The target was an ABM domain-containing protein from Mycobacteriaceae.

Target sequence: MAITVLLELRFKPESVAAARELFGRALQDTRNFEGNLVTDVIIDEADEAHWIIYERWDSVEHDEAYRAFRAAEGRLVDLPALLAEPAVKTRYLDSDV

Starting nanobody, numbered sequentially along the chain: QVQLVETGGGLVQAGGSLRLSCAASGRTLSAYAVAWFRQAPGTEREFVALIRIAGKTEYADSVKGRFVISRDNDKNMAYLQMNSLKSEDTAIYYCGAIIGAKNLDLTRPEVYQYWGQGTQVTVSS

Predicted starting complex, target first:
Amino acid sequence: MAITVLLELRFKPESVAAARELFGRALQDTRNFEGNLVTDVIIDEADEAHWIIYERWDSVEHDEAYRAFRAAEGRLVDLPALLAEPAVKTRYLDSDV
Amino acid sequence: QVQLVETGGGLVQAGGSLRLSCAASGRTLSAYAVAWFRQAPGTEREFVALIRIAGKTEYADSVKGRFVISRDNDKNMAYLQMNSLKSEDTAIYYCGAIIGAKNLDLTRPEVYQYWGQGTQVTVSS
Repeated sequence: MAITVLLELRFKPESVAAARELFGRALQDTRNFEGNLVTDVIIDEADEAHWIIYERWDSVEHDEAYRAFRAAEGRLVDLPALLAEPAVKTRYLDSDV
Repeated sequence: QVQLVETGGGLVQAGGSLRLSCAASGRTLSAYAVAWFRQAPGTEREFVALIRIAGKTEYADSVKGRFVISRDNDKNMAYLQMNSLKSEDTAIYYCGAIIGAKNLDLTRPEVYQYWGQGTQVTVSS
């Protein structure tokens, strides 16, 4: 069952350009990862350093496999230095509301 | 770095069964597709079976209905259950692993990033 993940990122103001470069490369891997259905970067209109990475995955298992990749071989070693605070990842189910 | 080690090979009579194991270390196997290939003397490495991240499997026609590939991510293992073995199944069996990705032909050996050393399976008549 497909799911949605929101990854909330708050960069240091001086790091936004570096963040664009880092994620421009990193998200190529994300979009090519098995089970990724959608990956979009959306940026707060009032704060260019505040991003949401909108992701859809074919299953929870695919999302978990992708996170294991990012924890190991796919680790973004330069990301922590660009953040003003830790990233926040939240998984959401679809609703019929 | 993923290190792969195959075990479970050996000598078996035709009609018998063996279970091969592929143990991974260094990284969790959960982000990887895993496959078994085999190679007999004087031949190229031949696709046998593969299992994707979410458990979807594919088999070579020559082994369908006789072999079952599986994985256990908690143990960092993949397995090949080989039943109704035939003399033509005699070969060195290799496990291979690659980060799960779209649009790759996983039946081709050249796409795999990591390989084990292989384990010999010999089927006597």

All structures and binding outcomes described here were predicted by computation, and none was measured.

The first mutant carried K102N in the binder's CDR3. K102 had hydrogen-bonded to the backbone of target R31 and N36, paired main chains with N32, and lain against N32, F33 and N36. Predicted binding was sharply reduced. No reliable complex emerged, perhaps because asparagine was too short to reach the same backbone groups.

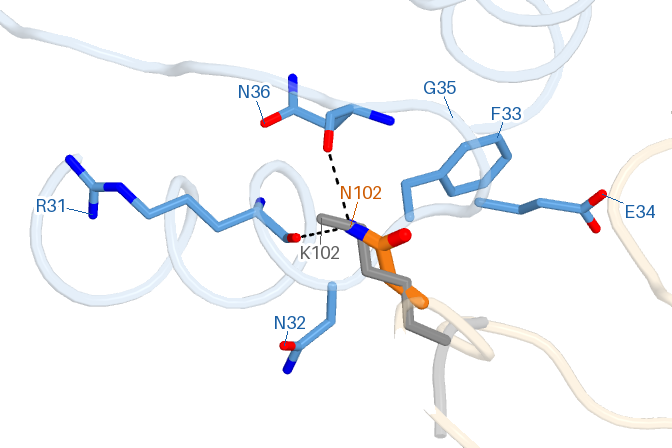
K102N beside target R31, N32, F33, E34, G35 and N36, with the old side chain gray, the new one orange and target residues blue. Here and below, any dashes link polar atoms that lie close in one sampled model; the text goes by what most predictions agree on, which may be fewer bonds.

A101N and K102R were tried together on the starting design. A101 had only grazed target N32 and E34, next to the lysine's hydrogen bonds. The modelled interface deteriorated severely, and the binder could not be placed with confidence. Arginine kept the positive charge, so shape may have mattered too, although A101N could also have been responsible.

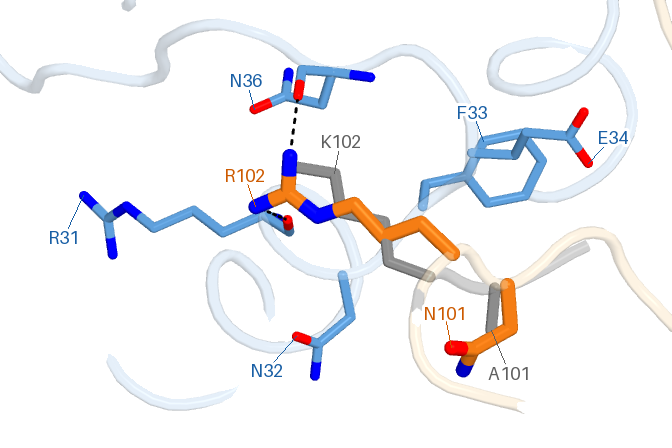
K102R and A101N near target R31, N32, F33, E34 and N36.

The next mutant combined A54P, G100T and K102H. In the parent, A54 of CDR2 rested on target H62, G100 brushed target N32, F33 and E34, and K102 bonded to the target backbone. Predicted binding was greatly reduced. With no dependable pose and three simultaneous mutations, the cause could not be isolated.

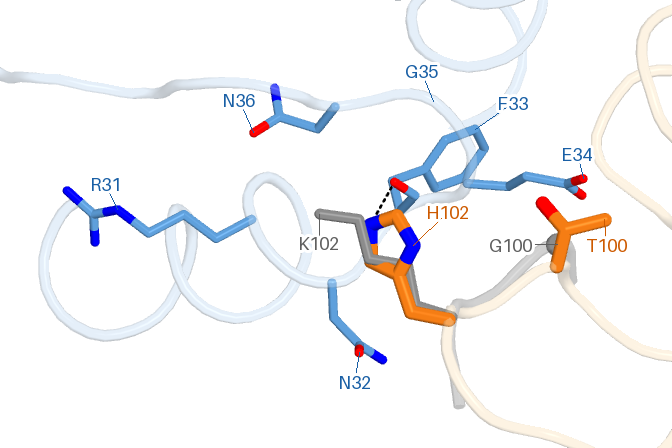
K102H and G100T along target residues R31 to N36.

I53N changed a CDR2 residue that sat against target F33, E34 and A65. The modelled interface deteriorated sharply, leaving no convincing arrangement of the two proteins. A polar amide was probably a poor substitute for a hydrocarbon chain beside an aromatic ring and a methyl group.

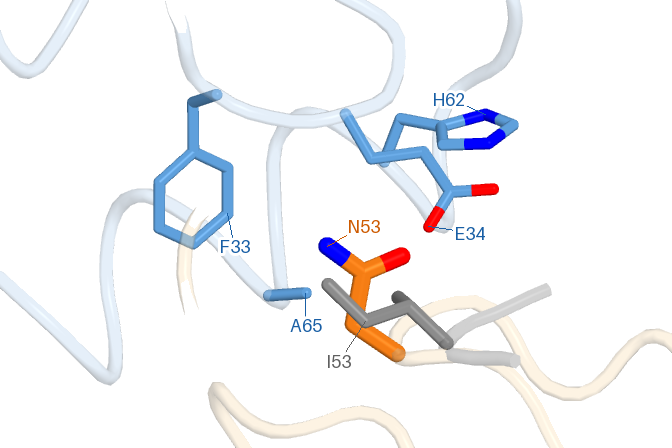
I53N with target F33, E34, H62 and A65.

I99P replaced the CDR3 isoleucine that leaned on target F33 and F69. Predicted binding was much reduced, and the binder's position became uncertain. Proline restricts the backbone and lacks an amide hydrogen, so it may have distorted the loop facing these rings.

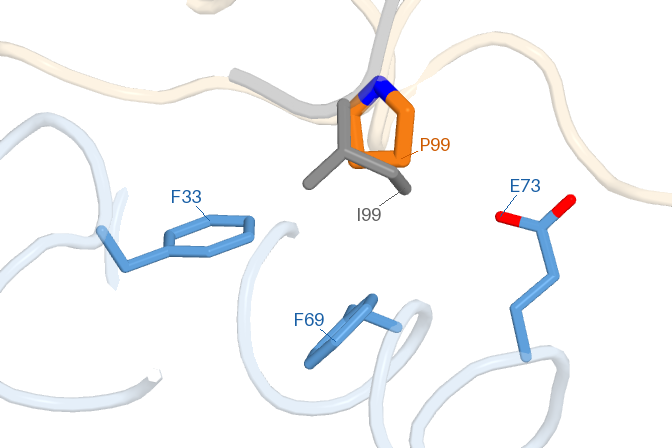
I99P near target F33, F69 and E73.

S30R, still on the starting design, altered a CDR1 serine that scarcely reached target A65 and A68. The modelled interface improved, and this mutant became the parent. R30 lay against target E64 and formed a salt bridge with it. The long, positive side chain apparently recruited an acidic helix residue beyond the reach of serine.

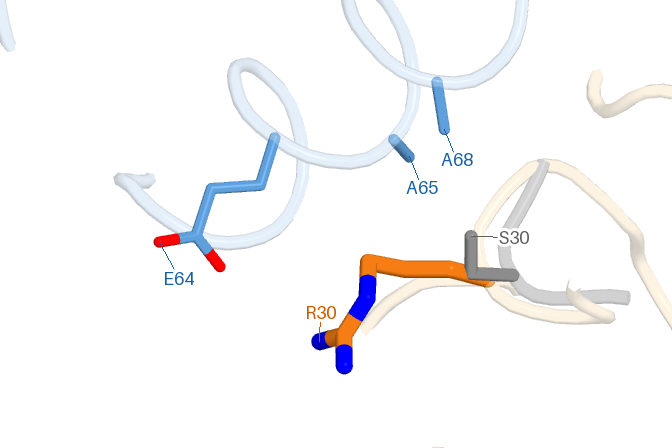
S30R beside target E64, A65 and A68.

R27L and G100F came next. R27 had rested on target A72 and E73, while G100 shared a main-chain hydrogen bond with target E34. Predicted binding was improved, and both mutations were carried forward. L27 only skimmed target E73, but F100 settled against target D29, N32, F33 and F69. Elsewhere, binder T28 gained a hydrogen bond to target E73 as binder Y32 lost one. Binder A31 shifted from target F69 to F33, R30 reached target A65, and K102 left target F33. Adding a ring beside two target phenylalanines was a plausible source of the gain, though neither mutation was tested alone.

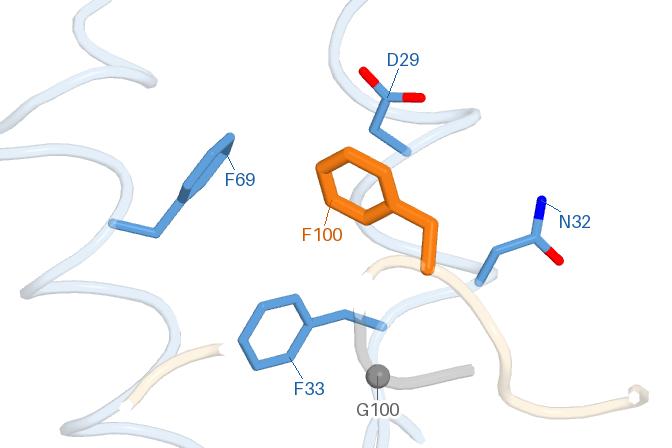
G100F among target D29, N32, F33 and F69, with the old binder laid onto the new pose.

I99T and F100Y changed the two CDR3 residues touching target F33 and F69, with F100 also meeting target D29 and N32. Predicted binding was essentially unchanged, so the parent was retained. T99 made only faint contact with the rings, and Y100 kept the phenylalanine's partners except target N32. Binder A31 and Y32 gained contact with target F69, and R30 with target A68, which may have offset the losses.

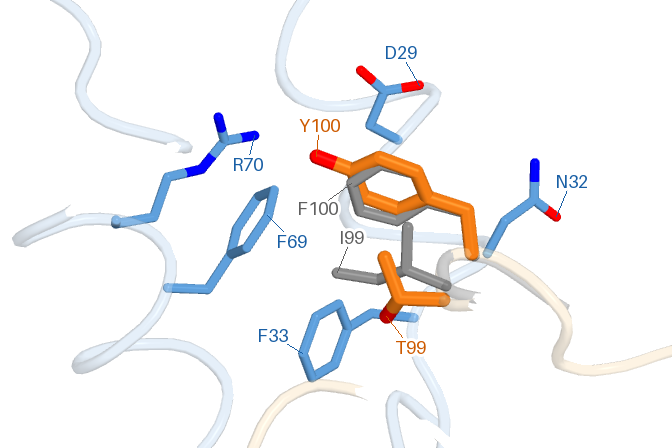
F100Y and I99T with target D29, N32, F33, F69 and R70.

R30F and I99S replaced the arginine paired with target E64 and the isoleucine on target F33 and F69. The modelled interface deteriorated greatly. F30 spread over target E61, E64, A65 and A68 but could form no salt bridge, and S99 had no lasting contact. Losing the charge pair, the nonpolar packing or both probably outweighed gains such as a restored hydrogen bond from binder Y32 to target E73.

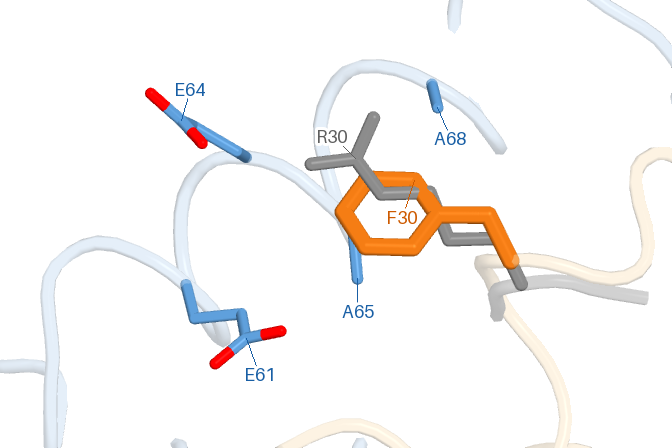
R30F against target E61, E64, A65 and A68.

Three CDR1 mutations followed: L27H, R30N and A31W. The parent's residues had respectively grazed target E73, paired with E64 and touched F33. Predicted binding was reduced. H27 met target E73, and W31 covered target F33, A68, F69, A72 and E73, hydrogen-bonding to the last. N30, however, merely brushed target A65, and binder T28 lost its bond to target E73. The broad tryptophan contact seemingly could not make up for the lost interactions.

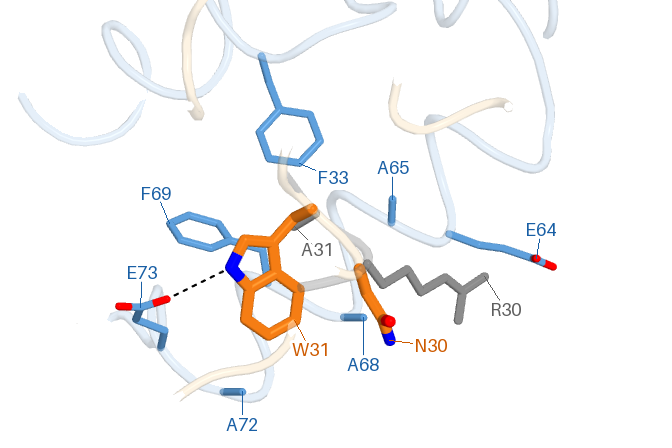
A31W and R30N with target F33, E64, A65, A68, F69, A72 and E73.

Another mutant brought together L27N, F100K and K102E. L27 had been at the edge of target E73, F100 on the target's aromatic patch, and K102 bonded to the backbone of target R31, N32 and N36. The modelled interface deteriorated severely, with no trustworthy pose. A charge on the aromatic patch and a charge reversal beside backbone carbonyls were both plausible causes.

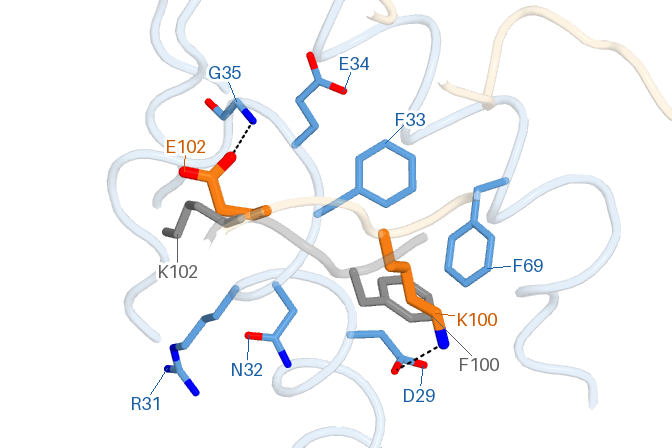
F100K and K102E near target D29, R31 to G35, and F69.

A31V enlarged the binder alanine that touched target F33. Predicted binding was strongly reduced. V31 contacted target F69 instead, while its neighbour R30 moved from target E64 and A65 to A68 and lost its salt bridge. The branched side chain may have nudged CDR1 enough to break that pair.

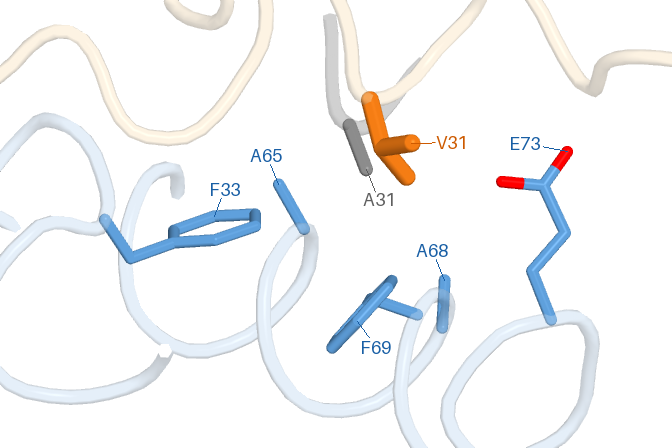
A31V with target F33, A65, A68, F69 and E73.

L27Q and K102E changed the leucine bordering target E73 and the lysine bonded to target R31, N32 and N36. The result was a large deterioration of the modelled interface. Q27 lay against target E73, which lost its bond to binder T28. E102 kept the main-chain pairing with target N32 and bonded to the backbone of target G35, but no longer to R31 or N36. A carboxylate cannot donate hydrogen bonds as lysine does, which likely contributed.

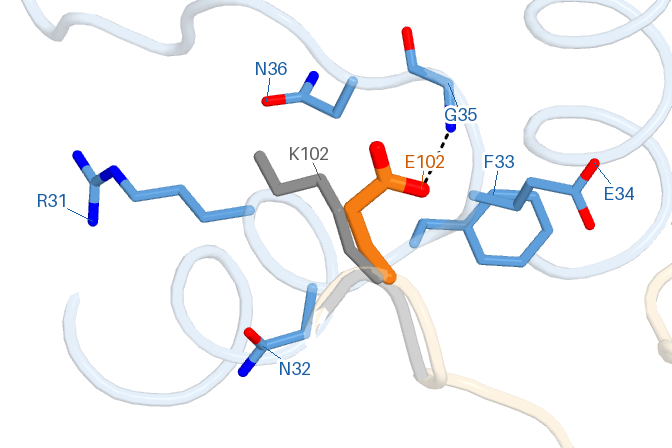
K102E beside target residues R31 to N36.

R52K, I98V and I99V were then combined. R52 had touched target E34, I98 had no stable target contact, and I99 sat on target F33 and F69. Predicted binding was improved, making this mutant the parent. K52 and V99 kept the same partners, and V98 still had none. In CDR1, A31 added target F69, Y32 regained its bond to target E73, and R30 exchanged target A65 for A68. The smaller side chains may have let the binder seat better, but no single mutation could be credited.

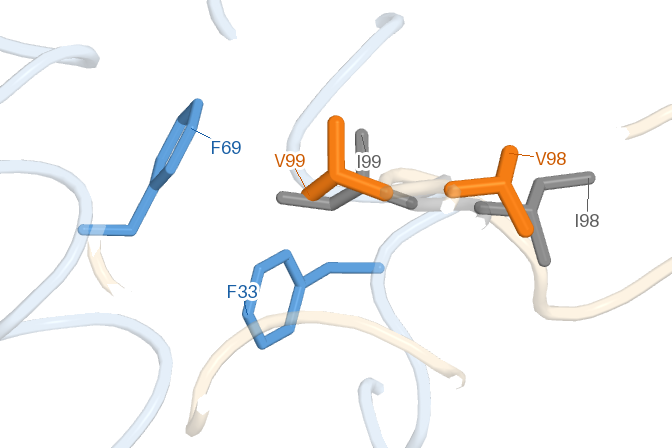
I99V and I98V with target F33 and F69.

R30Y and Y32H replaced the new parent's salt-bridge partner for target E64 and one of its hydrogen-bond donors to target E73. The modelled interface deteriorated. Y30 rested on target A65 and A68, H32 hardly reached target E73, and binder A31 slipped from target F33 and F69 to A65. Weaker engagement of the two glutamates was a likely explanation.

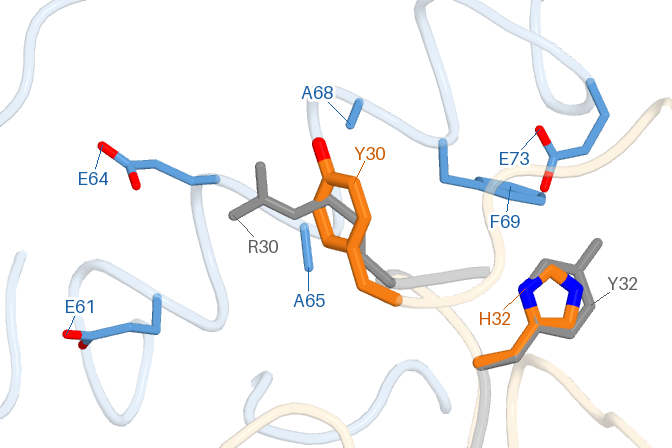
R30Y and Y32H near target E61, E64, A65, A68, F69 and E73.

L27E and R30Q altered the leucine near target E73 and the arginine on target E64 and A68. Predicted binding was heavily reduced. Q30 touched only target A65, E27 brought a negative charge close to target E73, and binder T28 lost contact with target A68 and a hydrogen bond to E73. Repulsion probably compounded the loss of the salt bridge.

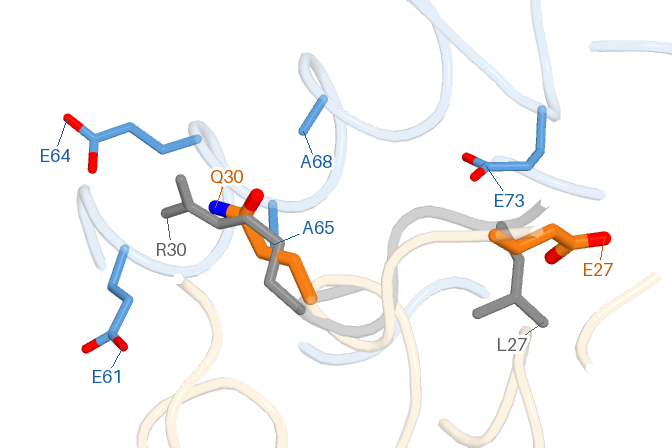
R30Q and L27E with target E61, E64, A65, A68 and E73.

The best design overall carried R27L, S30R, R52K, I98V, I99V and G100F. Its interface was modelled with confidence, and predicted binding was greatly improved over the start.

Final sequence: QVQLVETGGGLVQAGGSLRLSCAASGLTLRAYAVAWFRQAPGTEREFVALIKIAGKTEYADSVKGRFVISRDNDKNMAYLQMNSLKSEDTAIYYCGAVVFAKNLDLTRPEVYQYWGQGTQVTVSS

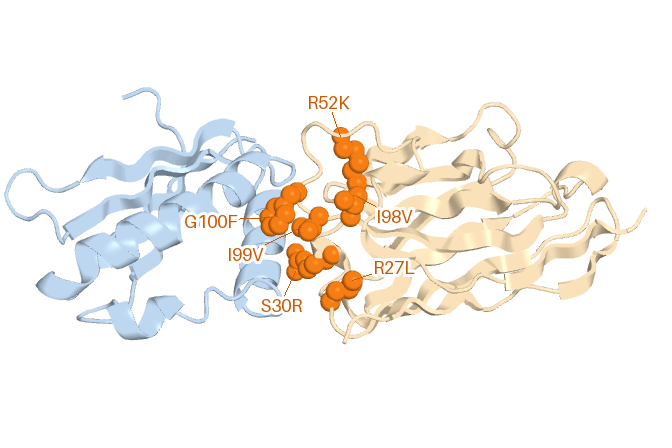
The whole final complex, with the target pale blue, the binder pale orange and side chains that differ from the start as orange spheres.

The predictions favored a binder that covered target F33 and F69 with nonpolar side chains: a small alanine at 31, isoleucine at 53, valine or isoleucine at 99, and an aromatic ring at 100. Threonine at 99 was tolerated alongside tyrosine at 100. Around this patch, they favored lysine at 102 for the backbone of target R31 and N36, arginine at 30 for target E64, and hydrogen-bond donors at 28 and 32 for target E73. They argued against asparagine at 53, proline at 99 and valine at 31, and, on evidence from a combined mutant, an acidic residue at 27. Binder K102 and R30 appeared especially worth keeping, since every mutant that replaced either had reduced predicted binding.